The target is an HTH arsR-type domain-containing protein from Peptococcaceae.

Target sequence: MEELADIFKALSNPHRLSIFQELLHREGFRVREGHSCCGRHDGRCCVGELGRVVDLAPSTISHHIKELKNAGLINIDKQGSFLYCTVNWDIWQKVVDFFGQ

Starting nanobody, numbered sequentially along the chain: QVQLVESGGGLVQAGGSLRLSCAASGYTVSDINMGWFRQAPGKEREGVAAMLLRGNLILYADSVKGRFTISRDKGKNTVYLQMDSLKPEDTATYYCAASEGDSAEIEWDQWGQGTQVTVSS

Predicted complex (target, then binder):
């Protein structure tokens, strides 16, 4: 229950909701010939591109990404000069299970 | 071998409704990821709606949210896309797609032949 409260607190902000929804859509609708993100076609999206898509300044997007990571909702992976965000589907499953009760 | 057959496309006036069907063979539709994509002439194929096994997640493109509903009928092994309040910009070829649910990352690799939806003003 405390973990879920932290998740809901992280998602209680419109910007964090938009970022998380964007990541869900990119991972959920991924196709081989689909839209690229920071040179990748595998559904992963770098922090810079997320900021552009959700129209947030670099310092603002970094803050919201940190809040989502700290709640466990996303993972961050560094490859070269880019930080990539992916959805933590195990954590999201806990939210789904809560509402499916 | 999965085979996907779409039906239910056609010509409809703006504001009207259509229901697309995707009959699947080779899999039980509740055991795989199922989705609807569309492609208008000169545009890239885009995701419309998906039922993902991981997270029991149903996704909709923002442009169709509140108007389109994806559903399934396990008894008929069929996935549907109910399209209400249709707009001319919904005109496209609609494709049913499938992806096996045990992959670490979703990859839509099974496709139907498509069904045309045309929405007139």

Every structure here is computed, and every verdict on binding comes from a prediction about the interface rather than a measurement.

The first candidate carries I32L and E105Y, and is expected to bind about as well as the starting design, which stays the reference. The binder's residue 32, in CDR1, makes no steady contact either way. In CDR3, E105 forms salt bridges with the target's R30 and R44 but also sits near its like-charged D42. Tyrosine still rests against R30 while giving up both the attraction and the repulsion, which may roughly cancel.

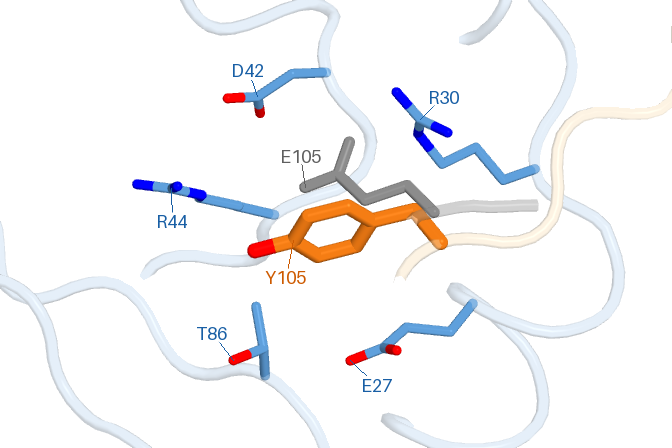
E105Y near the target's R30, D42 and R44, with the old side chain gray, the new one orange and target residues blue. Dashes in these pictures mark polar contacts in a single prediction; some don't hold up in repeat predictions, and the text doesn't count them.

G55W, in CDR2, is predicted to improve binding. Glycine offers only a backbone hydrogen bond to the target's Q93. Tryptophan keeps that bond, lays its rings against W89, D90 and Q93, and hydrogen-bonds to D90. Nearby, the binder's L52 now reaches W89, and its L57 reaches Q93 and V96. A large aromatic seems to cover helix surface that glycine leaves bare. This candidate becomes the reference.

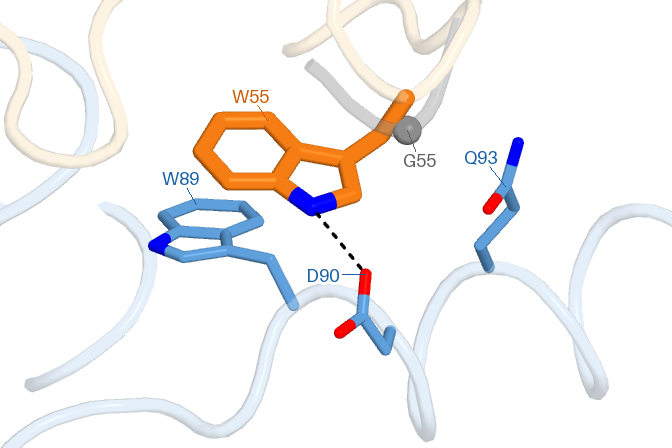
G55W beside the target's W89, D90 and Q93, with the old binder laid onto the new pose.

From what the model predicts, A50Q with L57W likely weakens binding a great deal. In the reference, these CDR2 residues sit against hydrophobic parts of the target: A50 against F29, and L57 against W89, Q93 and V96. Both replacements are bigger, so crowding is plausible, but the model cannot place this candidate reliably enough to show it.

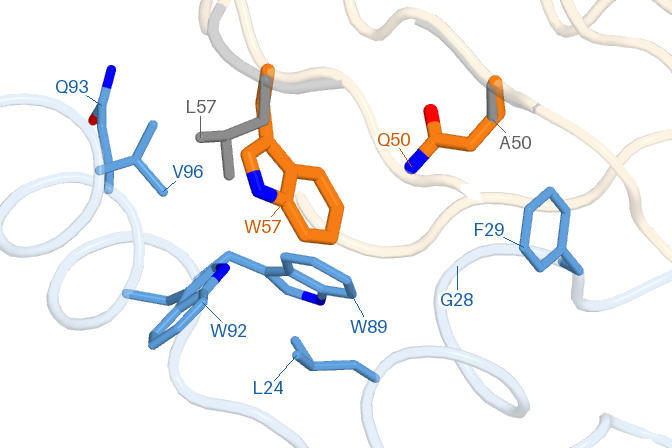
L57W and A50Q laid onto the reference pose, near the target's F29, W89 and V96.

Next come L59T and W108L, and the predicted hold on the target is far looser. No dependable pose emerges. The reference has L59 of CDR2 against the target's G28, F29 and W89, while W108 of CDR3 touches F29 and hydrogen-bonds to the backbone of G28 and R30. Shrinking both probably strips nonpolar cover from F29.

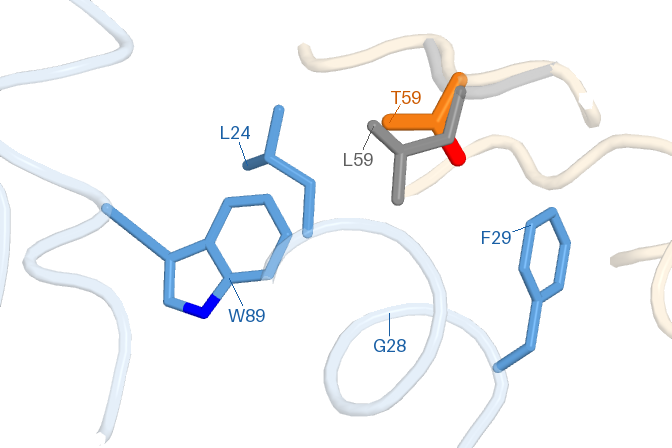
L59T laid onto the reference pose, near the target's L24, G28, F29 and W89.

The combination of A50P, L52V, L57Q and E107I is predicted to be strongly destabilizing for the complex, and its placement is uncertain. It shortens or makes polar the leucines that meet the target's W89, puts a proline beside F29, and removes E107's salt bridge with R32. Any of these could contribute.

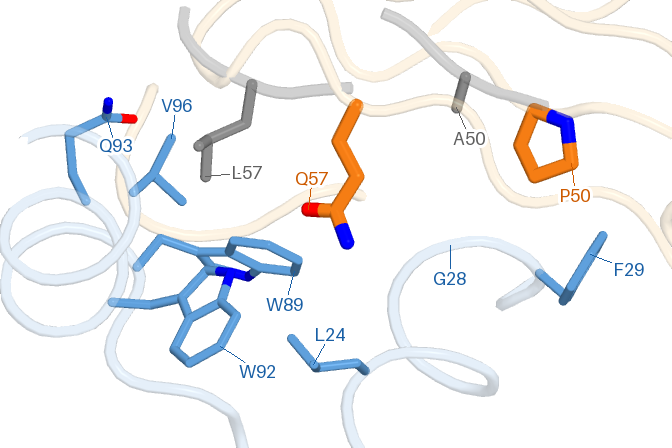
L57Q and A50P near the target's F29, W89 and V96.

The L52N and L59I candidate shows much poorer predicted binding, again without a trustworthy pose. Asparagine puts a polar amide where L52 meets the target's W89. Isoleucine stays hydrophobic but branches closer to the backbone than leucine, and may fit G28 and F29 differently.

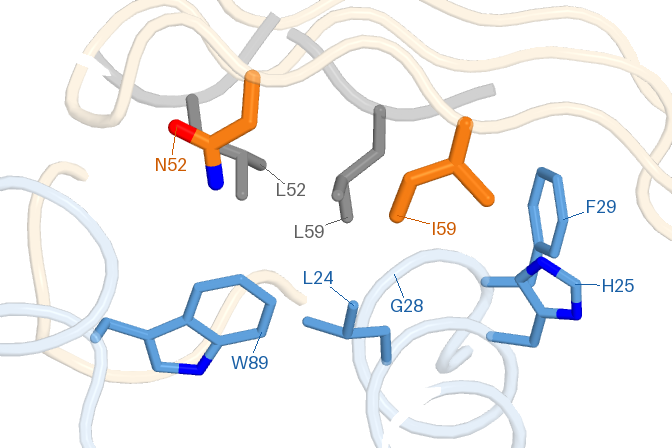
L59I and L52N near the target's G28, F29 and W89.

A candidate with W55F, E105K, E107Y and D109A is expected to bind more weakly than the reference. F55 lies against the target's W89 and W92 but lacks tryptophan's contacts with D90 and Q93. The CDR3 mutations erase salt bridges from 105 to R30 and R44, and from 107 and 109 to R32. Trading acids for a lysine and neutral residues seems a poor match for this arginine-rich loop, though the smaller ring at 55 may share the blame.

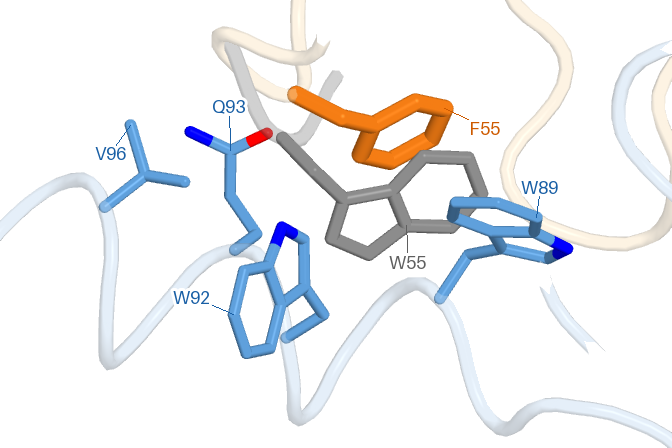
W55F near the target's W89, W92, Q93 and V96, with the old binder laid onto the new pose.

E107R alone is predicted to impair binding. Glutamate lies along the target's R32 and pairs with its charge, whereas arginine loses that contact and only grazes R30. Repulsion from the target's arginines is the natural reading. The binder's W55 also loses its hydrogen bonds to D90 and Q93, so the disturbance appears to spread.

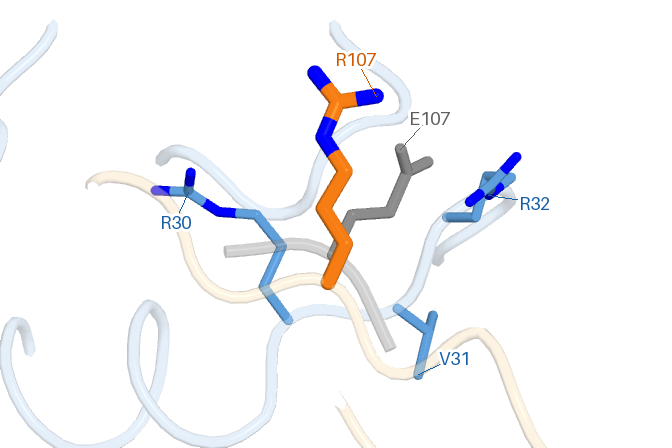
E107R beside the target's R30, V31 and R32.

According to the model, I106P with E107L enhances predicted binding. Proline keeps isoleucine's contact with the target's W89 and its backbone hydrogen bond to R30, and adds contact with E27 and G28. Leucine gives up the salt bridge but stretches across R30, V31 and R32. Arginine has a nonpolar stem as well as a charged tip, so leucine can be a good neighbor, and proline may stiffen CDR3 usefully. Their shares cannot be separated, and both enter the new reference.

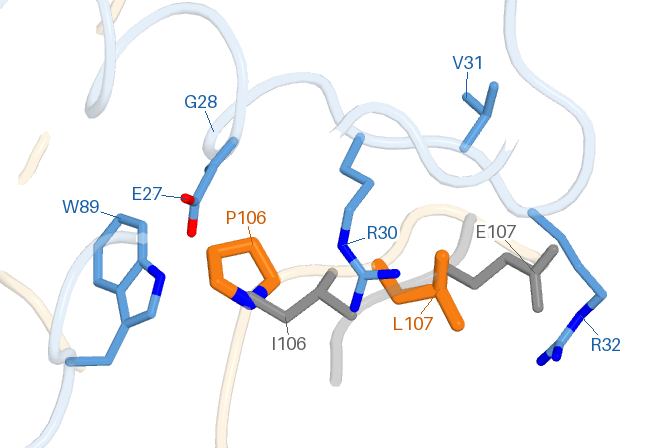
I106P and E107L near the target's E27, G28, R30, V31, R32 and W89.

With W55G, the modelled hold is looser. Tryptophan now lies against the target's W89, W92 and Q93, and returning to glycine leaves only a backbone hydrogen bond to Q93. The binder's L52 and R54 pick up contact with W89, but evidently do not compensate. The predictions have now favored tryptophan over glycine here in two different backgrounds.

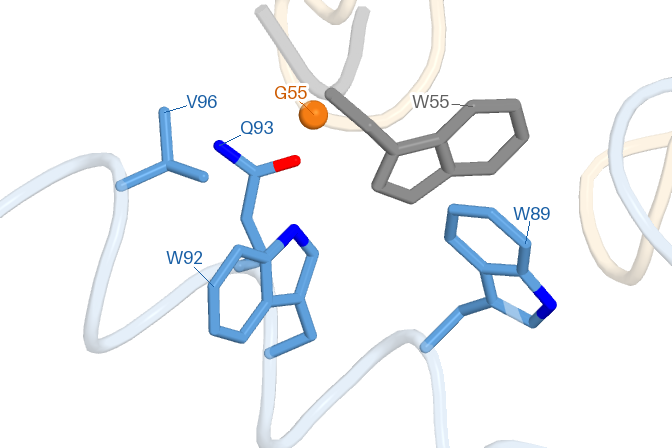
W55G near the target's W89, W92, Q93 and V96.

E100D and A104S, both in CDR3, are predicted to be about neutral for binding. Residue 100 has no steady partner as either acid. A104 only brushes the target's W89, and serine brushes W89 and D90. Small changes at the fringe seem to matter little, and the reference stays.

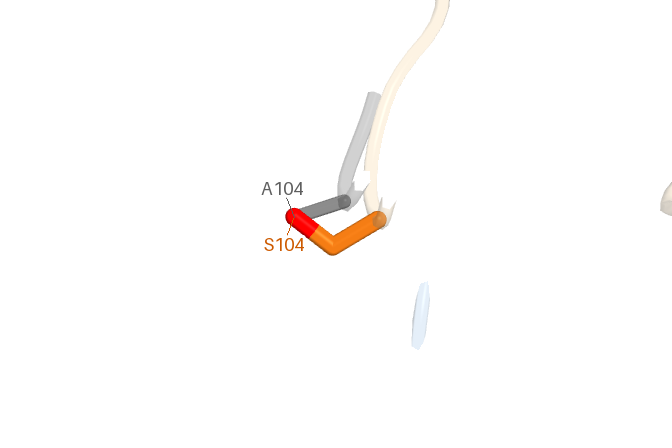
A104S, with no target residue close enough to be drawn.

The A104F and L107W candidate shows far poorer predicted binding. F104 still only skims the target's W89 and D90, and W107 meets the same R30, V31 and R32 as leucine. The added bulk buys little, while the binder's D109 loses its salt bridge with R32. That loss may contribute, but the contacts do not fully explain so large a drop.

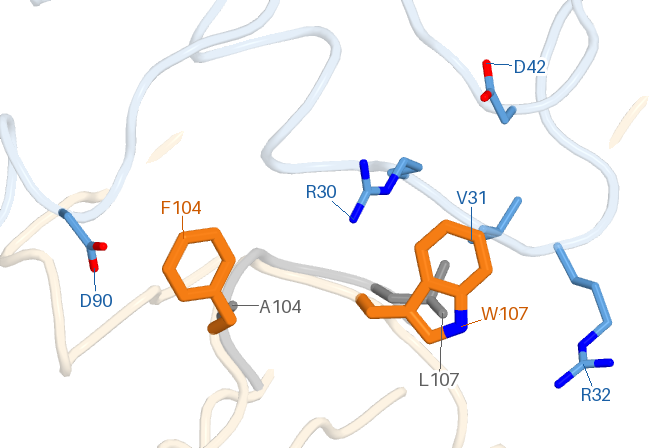
L107W and A104F near the target's R30, V31, R32, D42 and D90.

The L59W candidate is expected to bind far more weakly than the reference. Tryptophan keeps leucine's contacts with the target's G28 and F29 and adds H25. Elsewhere, though, the binder's L52 leaves G28, its R54 loses a backbone hydrogen bond to Q93, and its framework E44 loses a hydrogen bond to H35. Despite some new contacts around Q93 and V96, the ring appears to shift the binder out of a better fit. Touching more residues need not help.

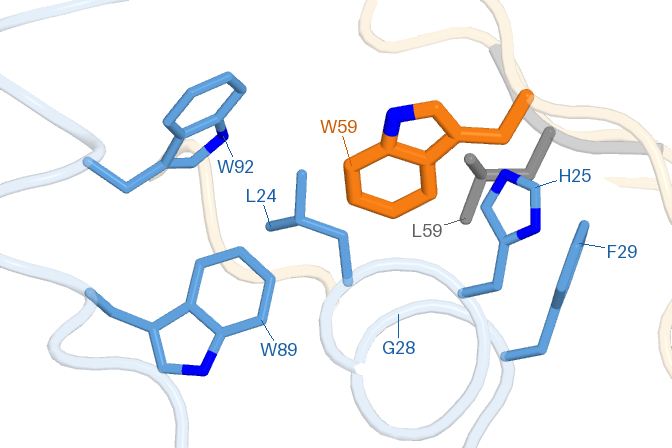
L59W near the target's L24, H25, G28 and F29.

Together, L52V, W55N, L59Y and D109I are predicted to impair binding severely, and the model settles on no reliable arrangement. They alter both leucines beside the target's G28, replace the tryptophan against W89 and W92, and remove the acid paired with R32. Earlier single mutations at 55 and 59 make those positions suspects without clearing the others.

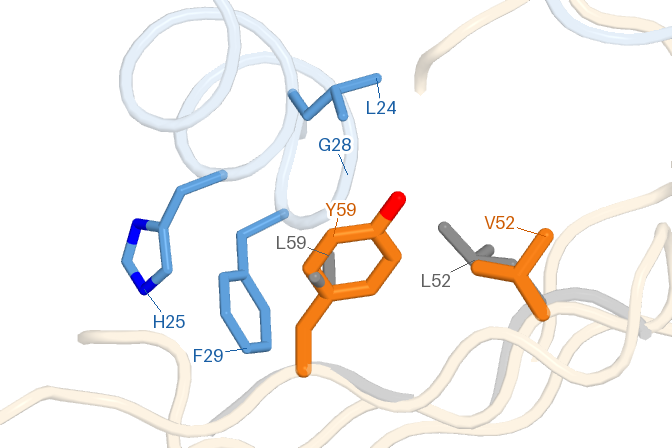
L59Y and L52V laid onto the reference pose, near the target's H25, G28 and F29.

The model predicts that N56R, L59I, L107G and D109G together diminish binding. R56 touches the target's V96 as asparagine does, and I59 keeps G28 and F29 while adding H25. The clearer loss is in CDR3, where the glycines only graze R30 and R32, giving up leucine's broad contact and the salt bridge. They may also make the loop floppier.

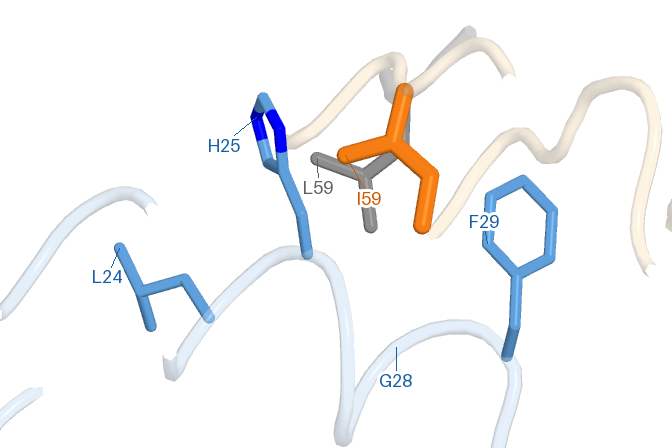
L59I near the target's L24, H25, G28 and F29.

With I32L, A50S, N56G and W108Y, the predicted hold is tighter. The binder's residue 32 still has no steady contact, and G56 only brushes the target's V96. Y108 keeps an aromatic ring against F29 and the backbone hydrogen bond with R30, but loses tryptophan's bond to the G28 backbone. S50 now bonds to that backbone instead, while staying against F29. Serine may be small enough to fit where glutamine perhaps is not, but no mutation can take the credit alone. All four join the reference.

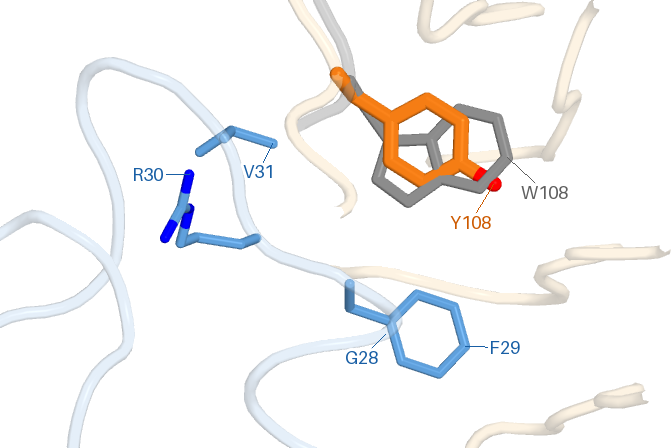
W108Y beside the target's G28, F29, R30 and V31.

The set of L52N, L57M, P106A and D109T is expected to destabilize the complex badly, and yields no convincing pose. In the reference, L52 meets the target's G28, L57 sits among L24, W89 and W92, P106 touches W89, and D109 pairs with R32. Disturbing so many contacts at once leaves the cause open.

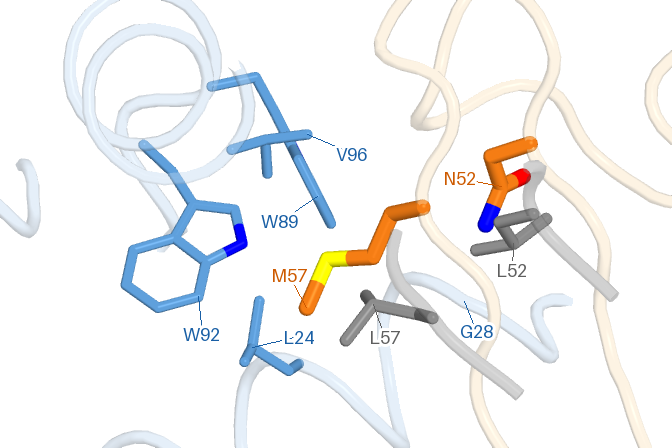
L57M and L52N near the target's L24, G28, W89 and W92.

The L52N and L107I candidate shows much poorer predicted binding. Isoleucine covers the target's R30, V31 and R32 just as leucine does, whereas N52 loses G28 and finds no steady partner. The binder's W55 also comes away from W92. Suspicion falls on position 52, since every candidate replacing that leucine fares far worse, although it is never mutated alone.

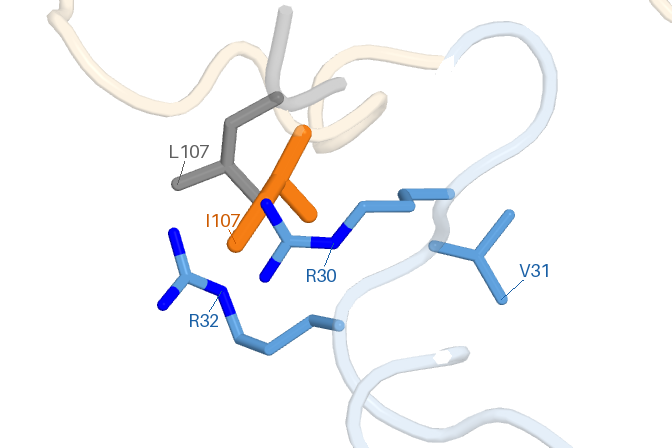
L107I beside the target's R30, V31 and R32.

The S99I and E100D candidate is expected to bind on par with the reference. Neither CDR3 position touches the target steadily, before or after. Elsewhere, the binder's Y108 gains contact with V31 and a backbone hydrogen bond with R32, while its W55 leaves Q93 and its E105 loses the salt bridge to R44. These shifts may offset each other, and the reference is unchanged.

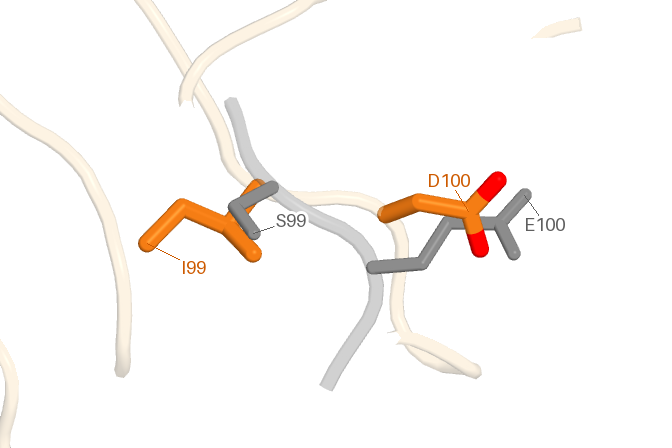
S99I and E100D, with no target residue close enough to be drawn.

The best design overall therefore carries I32L, A50S, G55W, N56G, I106P, E107L and W108Y. It is predicted to bind far better than the starting nanobody, with moderate confidence in the modelled interface.

Final sequence: QVQLVESGGGLVQAGGSLRLSCAASGYTVSDLNMGWFRQAPGKEREGVASMLLRWGLILYADSVKGRFTISRDKGKNTVYLQMDSLKPEDTATYYCAASEGDSAEPLYDQWGQGTQVTVSS

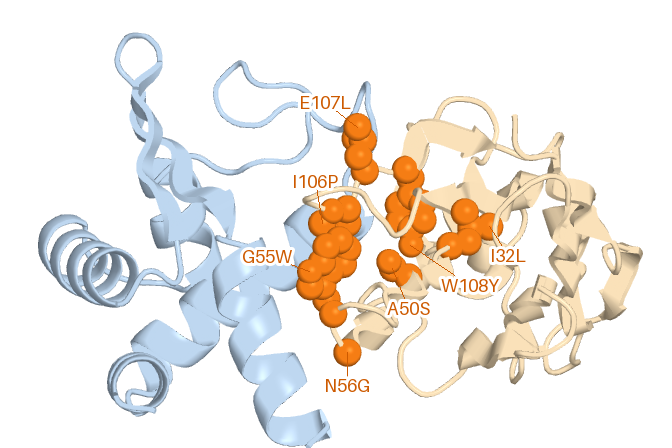
The final complex, with the target pale blue, the binder pale orange and side chains that differ from the start as orange spheres.

The predictions favor a binder that covers both the target's helical surface at W89, W92 and Q93 and its stretch from G28 to R32. On the helix, the clearest preference is for tryptophan at binder position 55, supported by L57 and P106 against W89. Around the target's G28 and F29, they favor leucines at 52 and 59, a small residue at 50 and an aromatic at 108, with the framework's F37 against F29 and V31. Along the arginine-rich loop, they favor leucine at 107 and an acid at 109 to pair with R32, while the salt bridges from E105 appear dispensable.

The computed results argue most directly against glycine at 55, tryptophan at 59 and arginine at 107. Replacing L52 or L57, putting glutamine or proline at 50, and removing the acid at 109 also look risky, though that evidence comes only from combined mutations.